# Reading the interface of a BioH minibinder

A methionine sits in a loop of our target, with several binder side chains gathered around its flexible, sulfur-bearing arm. The target is the putative carboxylesterase BioH from Succinatimonas, and its partner is a 78-residue minibinder. Every structure here is predicted, and every binding outcome is computed from those models rather than measured.

Target sequence: MNNKCLAVTRYGSPHGKPLCIIHGWGCDSSFLLPVAQMFRHRDVFLIDLPGYGMSKELKNIANSLEETSLALFKTLPKHCDVIAWSIGSIFTFKAANLTNSPIDKLVTICGTPRFPKDPNWPGVSYNFIMKCKSLLTPRRCNRLLKLFFRMQTEEILHGKNEFTILHSLLSQSEEIPFEVLTAGIEMMAYADVREDFTHIKIPCLHLFGRKDRFVPCALAQNMNINKMHQTYVFEHSAHSPYLTEPDLFYEKVSAFLEN

Starting binder: GADIKVWLSRDGENKIVNVDGIILPIPADDPDFIKRAYKRMKIVLNYADLTEEERKELEKQIKKALEKFERELKRLLS

The starting binder lays its third strand against target V8, R10 and that methionine, M54, while its first helix covers the neighboring surface. Each round makes one or more swaps in the parent sequence, meaning the best binder so far.

## Round 1: P27→H

Let's talk about P27→H. It is predicted to hurt binding badly. The proline, on the binder's third strand, only grazes target E57, and histidine finds no lasting partner. The binder shifts, losing the contacts from its I23 to target R10 and from its P25 to target V8. Proline's rigid ring may help hold the strand in position, and it stays.

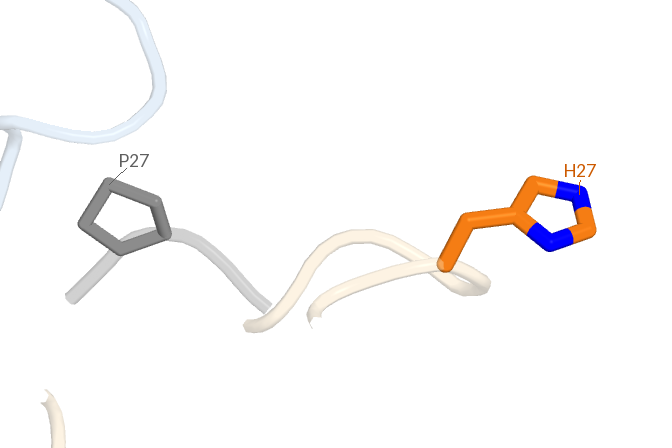
P27→H, with the old binder overlaid on the new pose, the old side chain gray and the new one orange; target residues, otherwise blue, are too distant to appear. Here and below, any dashes link polar atoms that lie close in one sampled model; the text counts only contacts that most of the models share.

## Round 2: R40→S

Predicted binding after R40→S is far worse than that of the parent sequence. From the binder's first helix, arginine forms salt bridges with target D28 and D48, hydrogen-bonds to T9 and S29, and rests against M54. With serine, the model cannot place the binder reliably. A short, neutral side chain presumably cannot reach or satisfy this acidic patch.

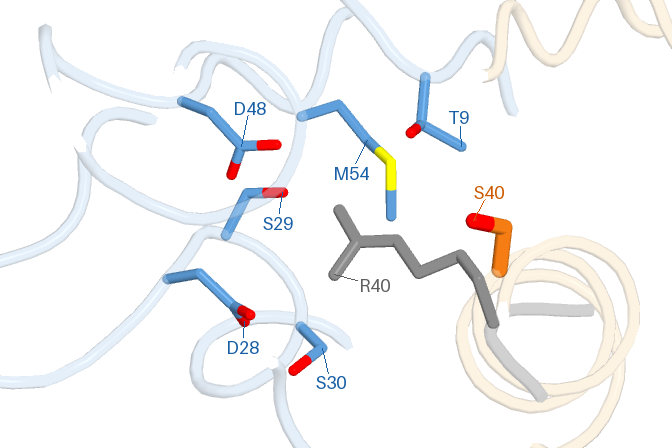
R40→S overlaid on the earlier pose, among target T9, D28, S29, D48 and M54.

## Round 3: R40→Q

Here's my read on R40→Q: probably a large loss in predicted affinity. Glutamine is longer than serine and can donate hydrogen bonds, yet no dependable binding mode emerges. Polarity alone seems a poor substitute for arginine's reach and positive charge beside the two target aspartates.

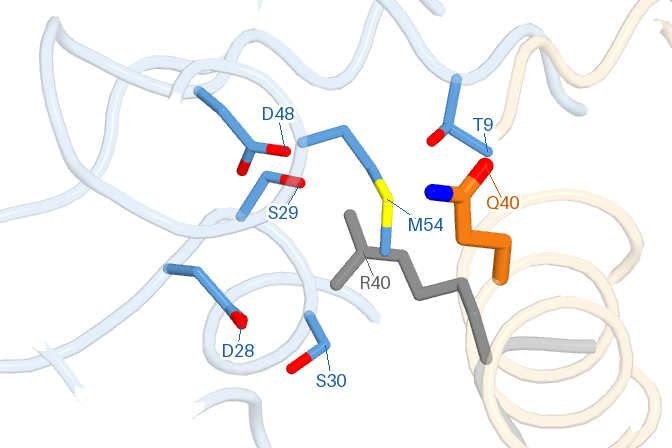
R40→Q overlaid on the earlier pose, near target T9, D28, S29, D48 and M54.

## Round 4: A48→I

Let's talk about A48→I. It leaves modelled binding about the same. This binder loop alanine brushes target Y11, and isoleucine adds only a glancing contact with target Q37. The extra hydrocarbon apparently finds little to bury against, so the parent sequence stands.

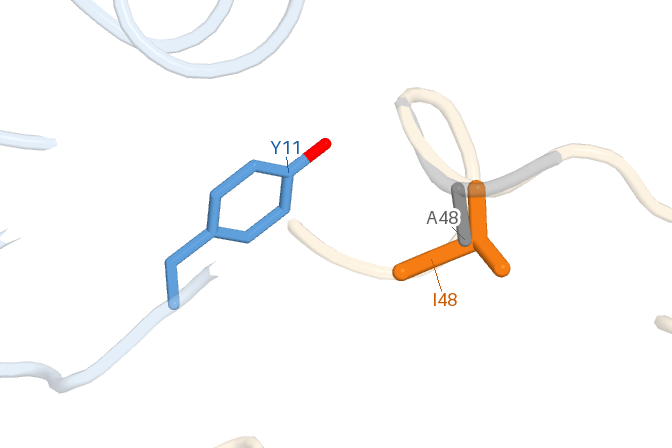
A48→I beside target Y11.

## Round 5: A48→G

After A48→G, computed binding falls far below that of the parent sequence. Glycine still skims target Y11, but the binder moves, and its I23 and P25 lose their hold on target R10 and V8. Since isoleucine is tolerated here, the likely trouble is the extra backbone freedom that glycine gives the loop.

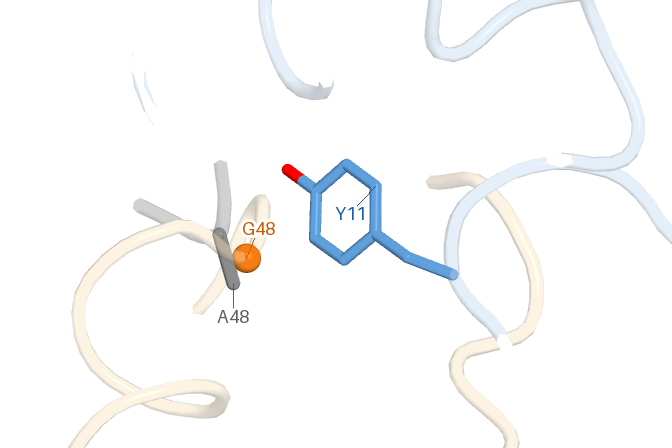
A48→G next to target Y11.

## Round 6: K39→R

My read on K39→R: probably a gain in predicted affinity. The lysine, on the binder's first helix, leans on target Q172 and hydrogen-bonds to its backbone. Arginine settles against target E174 instead, and a close approach of like charges between binder R36 and target K56 disappears. Either change could help, though neither is established as the cause. The swap joins the parent sequence.

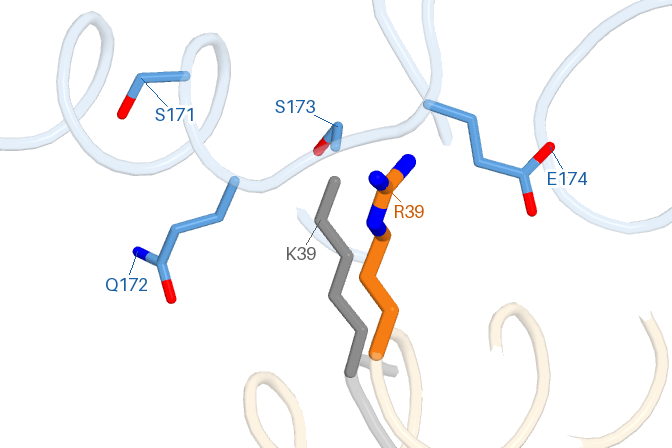
K39→R alongside target S171, Q172, S173 and E174.

## Round 7: I23→D and R40→Q

Let's take I23→D and R40→Q together. They are expected to hurt binding severely. Binder I23 pairs its backbone with target R10 and lies against that residue, while binder R40 serves the acidic patch. The double variant has no trustworthy placement. R40→Q already does comparable damage alone, so the aspartate cannot be judged separately. Neither swap is kept.

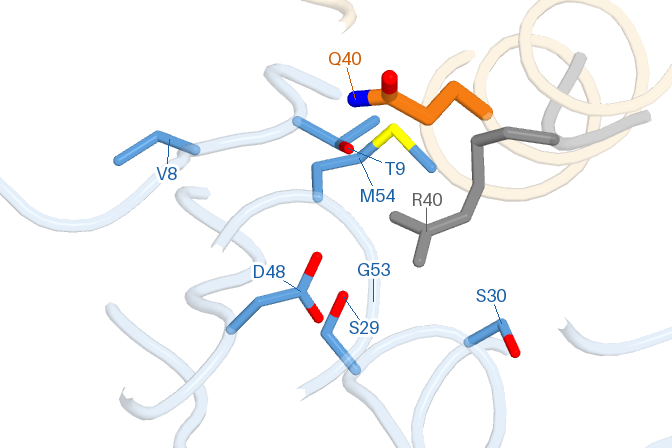
R40→Q in the double variant, overlaid on the earlier pose near target T9, S29, D48 and M54.

## Round 8: A48→V and E59→L

With A48→V and E59→L, predicted binding is better than that of the parent sequence. The loop alanine has no consistent contact in this parent, while valine lightly meets target Y11 and Q37. Position 59, on the binder's second helix, has no regular target partner before or after. The contacts do not explain the gain, and neither swap can take sole credit. Both carry forward.

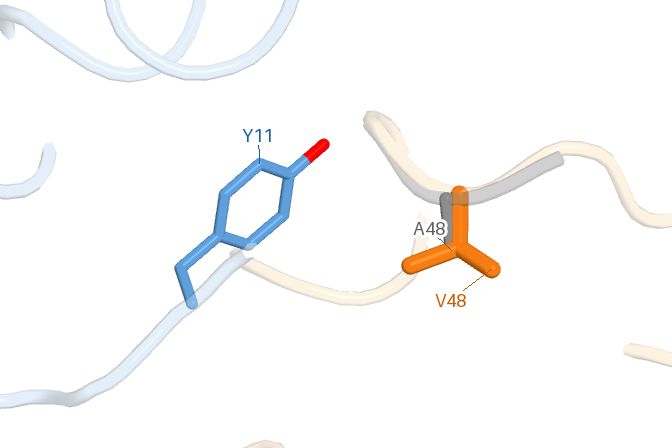
A48→V beside target Y11.

## Round 9: Y47→G

Here's my read on Y47→G: probably a steep drop in modelled affinity. This tyrosine on the binder's first helix covers target L33, P34 and Q37, and its backbone hydrogen-bonds to Y11 and Q37. With glycine, the binder's position becomes uncertain. Losing the broad aromatic ring probably matters, and glycine may also loosen the helix.

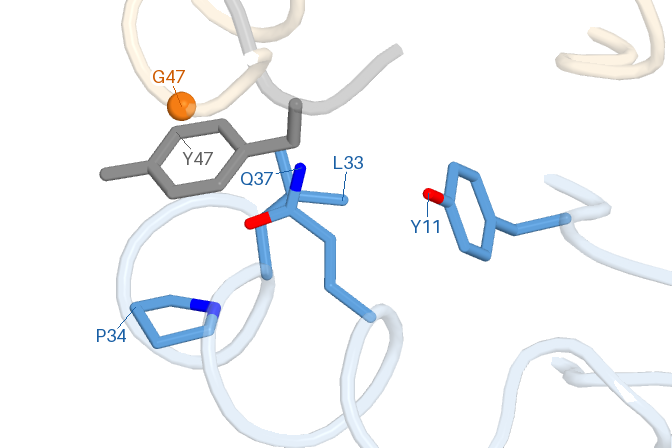
Y47→G with target Y11, L33, P34 and Q37.

## Round 10: Q61→E

Let's talk about Q61→E. It makes no real difference to predicted binding. Neither residue steadily engages the target from this spot on the binder's second helix, so the added charge likely has little to act on. Glutamine stays.

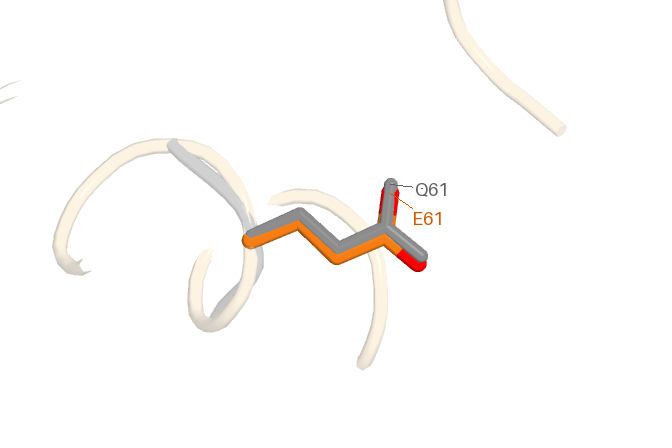
Q61→E, with no target residue near enough to draw.

## Round 11: R40→H

Computed binding after R40→H is worse than that of the parent sequence. Histidine preserves the hydrogen bond to target T9 and the packing against M54, but gives up the S29 bond and both salt bridges. Shorter and mostly neutral, it appears to do only part of arginine's job, so arginine remains.

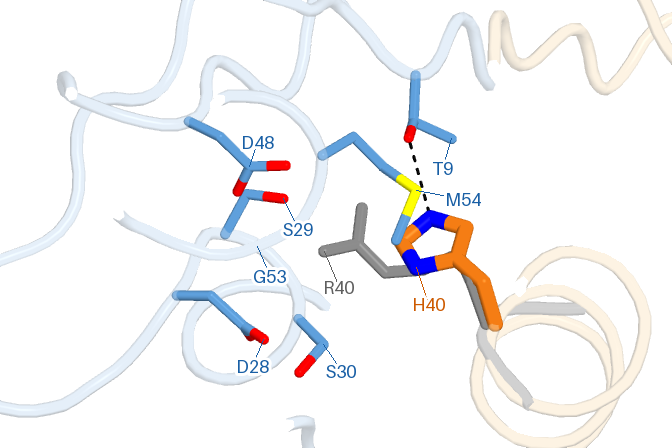
R40→H among target T9, D28, S29, D48 and M54.

## Round 12: P25→I

My read on P25→I: probably a gain in computed affinity. Both residues sit against target V8 from the binder's third strand, but isoleucine adds a backbone-to-backbone hydrogen bond. Proline lacks the amide hydrogen used in strand pairing, so supplying one plausibly helps.

Nearby, binder D29 gains a salt bridge to target K4, and binder D30 and P31 replace P27 against target E57. Hydrogen bonds from binder R36 to target G53 and from binder Y47 to target Q37 are lost. The swap enters the parent sequence.

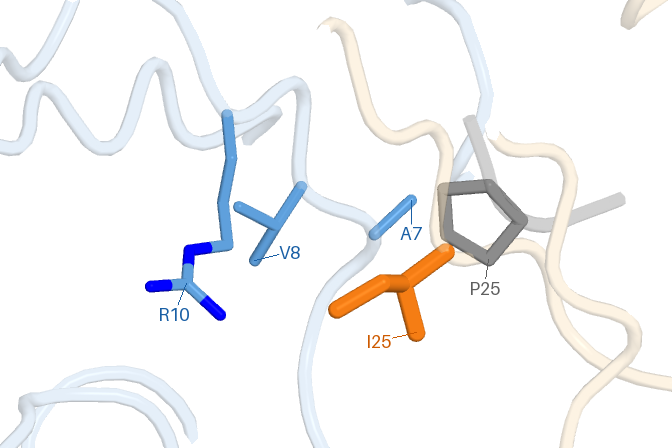
P25→I beside target A7, V8 and R10.

## Round 13: R39→K

Let's talk about R39→K. Predicted binding hardly changes. In this parent, arginine lies along target Q172, S173 and E174, forming a salt bridge with the last. Lysine instead contacts target S173 and hydrogen-bonds to its backbone. Arginine stays, but its advantage in round 6 seems to depend on the surrounding sequence.

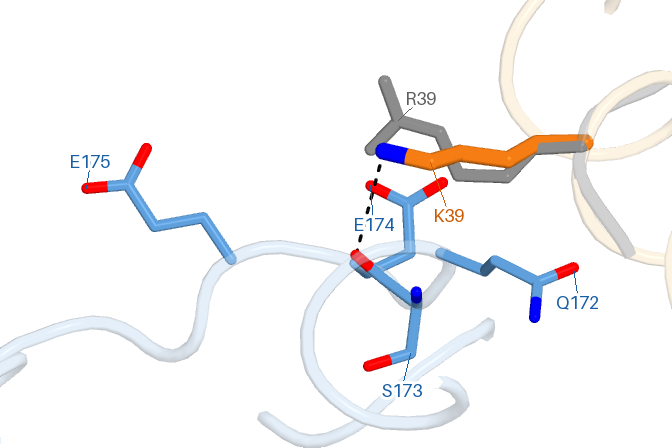
R39→K alongside target Q172, S173, E174 and E175.

## Round 14: R39→M

Expected binding after R39→M is on par with that of the parent sequence. Methionine rests on target E174 without a salt bridge, while binder K35 picks one up with that glutamate. This may compensate for the missing charge. The parent sequence is unchanged.

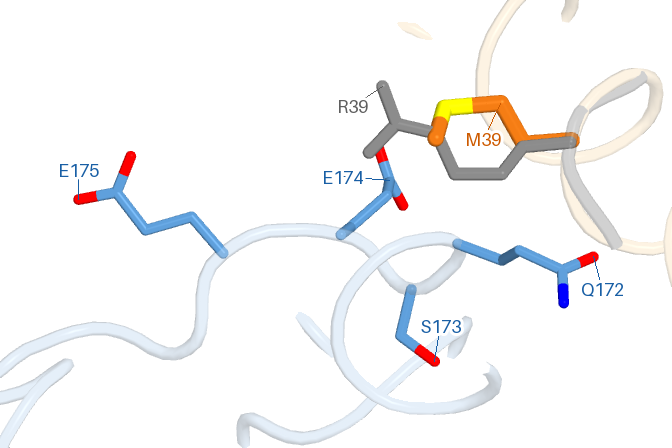
R39→M near target Q172, S173, E174 and E175.

## Round 15: E13→Q

Here's my read on E13→Q: probably no real difference in predicted affinity. Charged or neutral, this binder loop residue only grazes target K4, which suggests that any attraction between them contributes little. Glutamate stays.

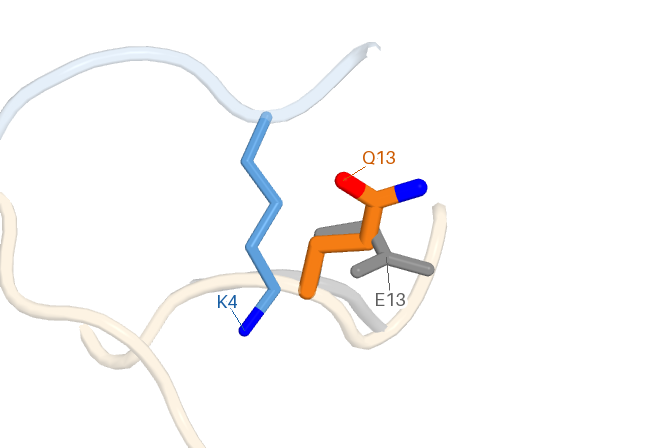
E13→Q beside target K4.

## What this target wants

The best design carries P25→I, K39→R, A48→V and E59→L. Its interface is confidently modelled, and its predicted binding is far better than that of the starting binder.

Final binder: GADIKVWLSRDGENKIVNVDGIILIIPADDPDFIKRAYRRMKIVLNYVDLTEEERKELLKQIKKALEKFERELKRLLS

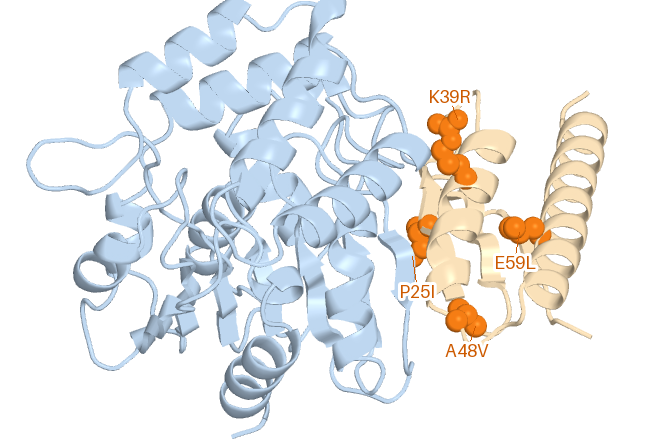
The whole final complex, with the target pale blue, the binder pale orange and side chains that differ from the start as orange spheres.

The predictions favor arginine at binder position 40, where a long, positive side chain reaches target D28 and D48. On the same helix, they favor keeping the aromatic Y47 over target L33 and P34. Along the third strand, the preferred design uses hydrophobic residues: binder I23 and I25 pair their backbones with target R10 and V8, while binder L24 and I26, neither varied here, meet target M54.

Binder position 39 is more forgiving, accepting the long side chains of arginine, lysine or methionine in the final background. Position 48 accommodates alanine, valine or isoleucine. The models argue against shorter, neutral residues at 40, glycine at 47 or 48, and histidine in place of P27. Proline is best judged site by site: it is worth keeping at 27, while at 25 the predictions prefer isoleucine, whose backbone can pair with the target's strand.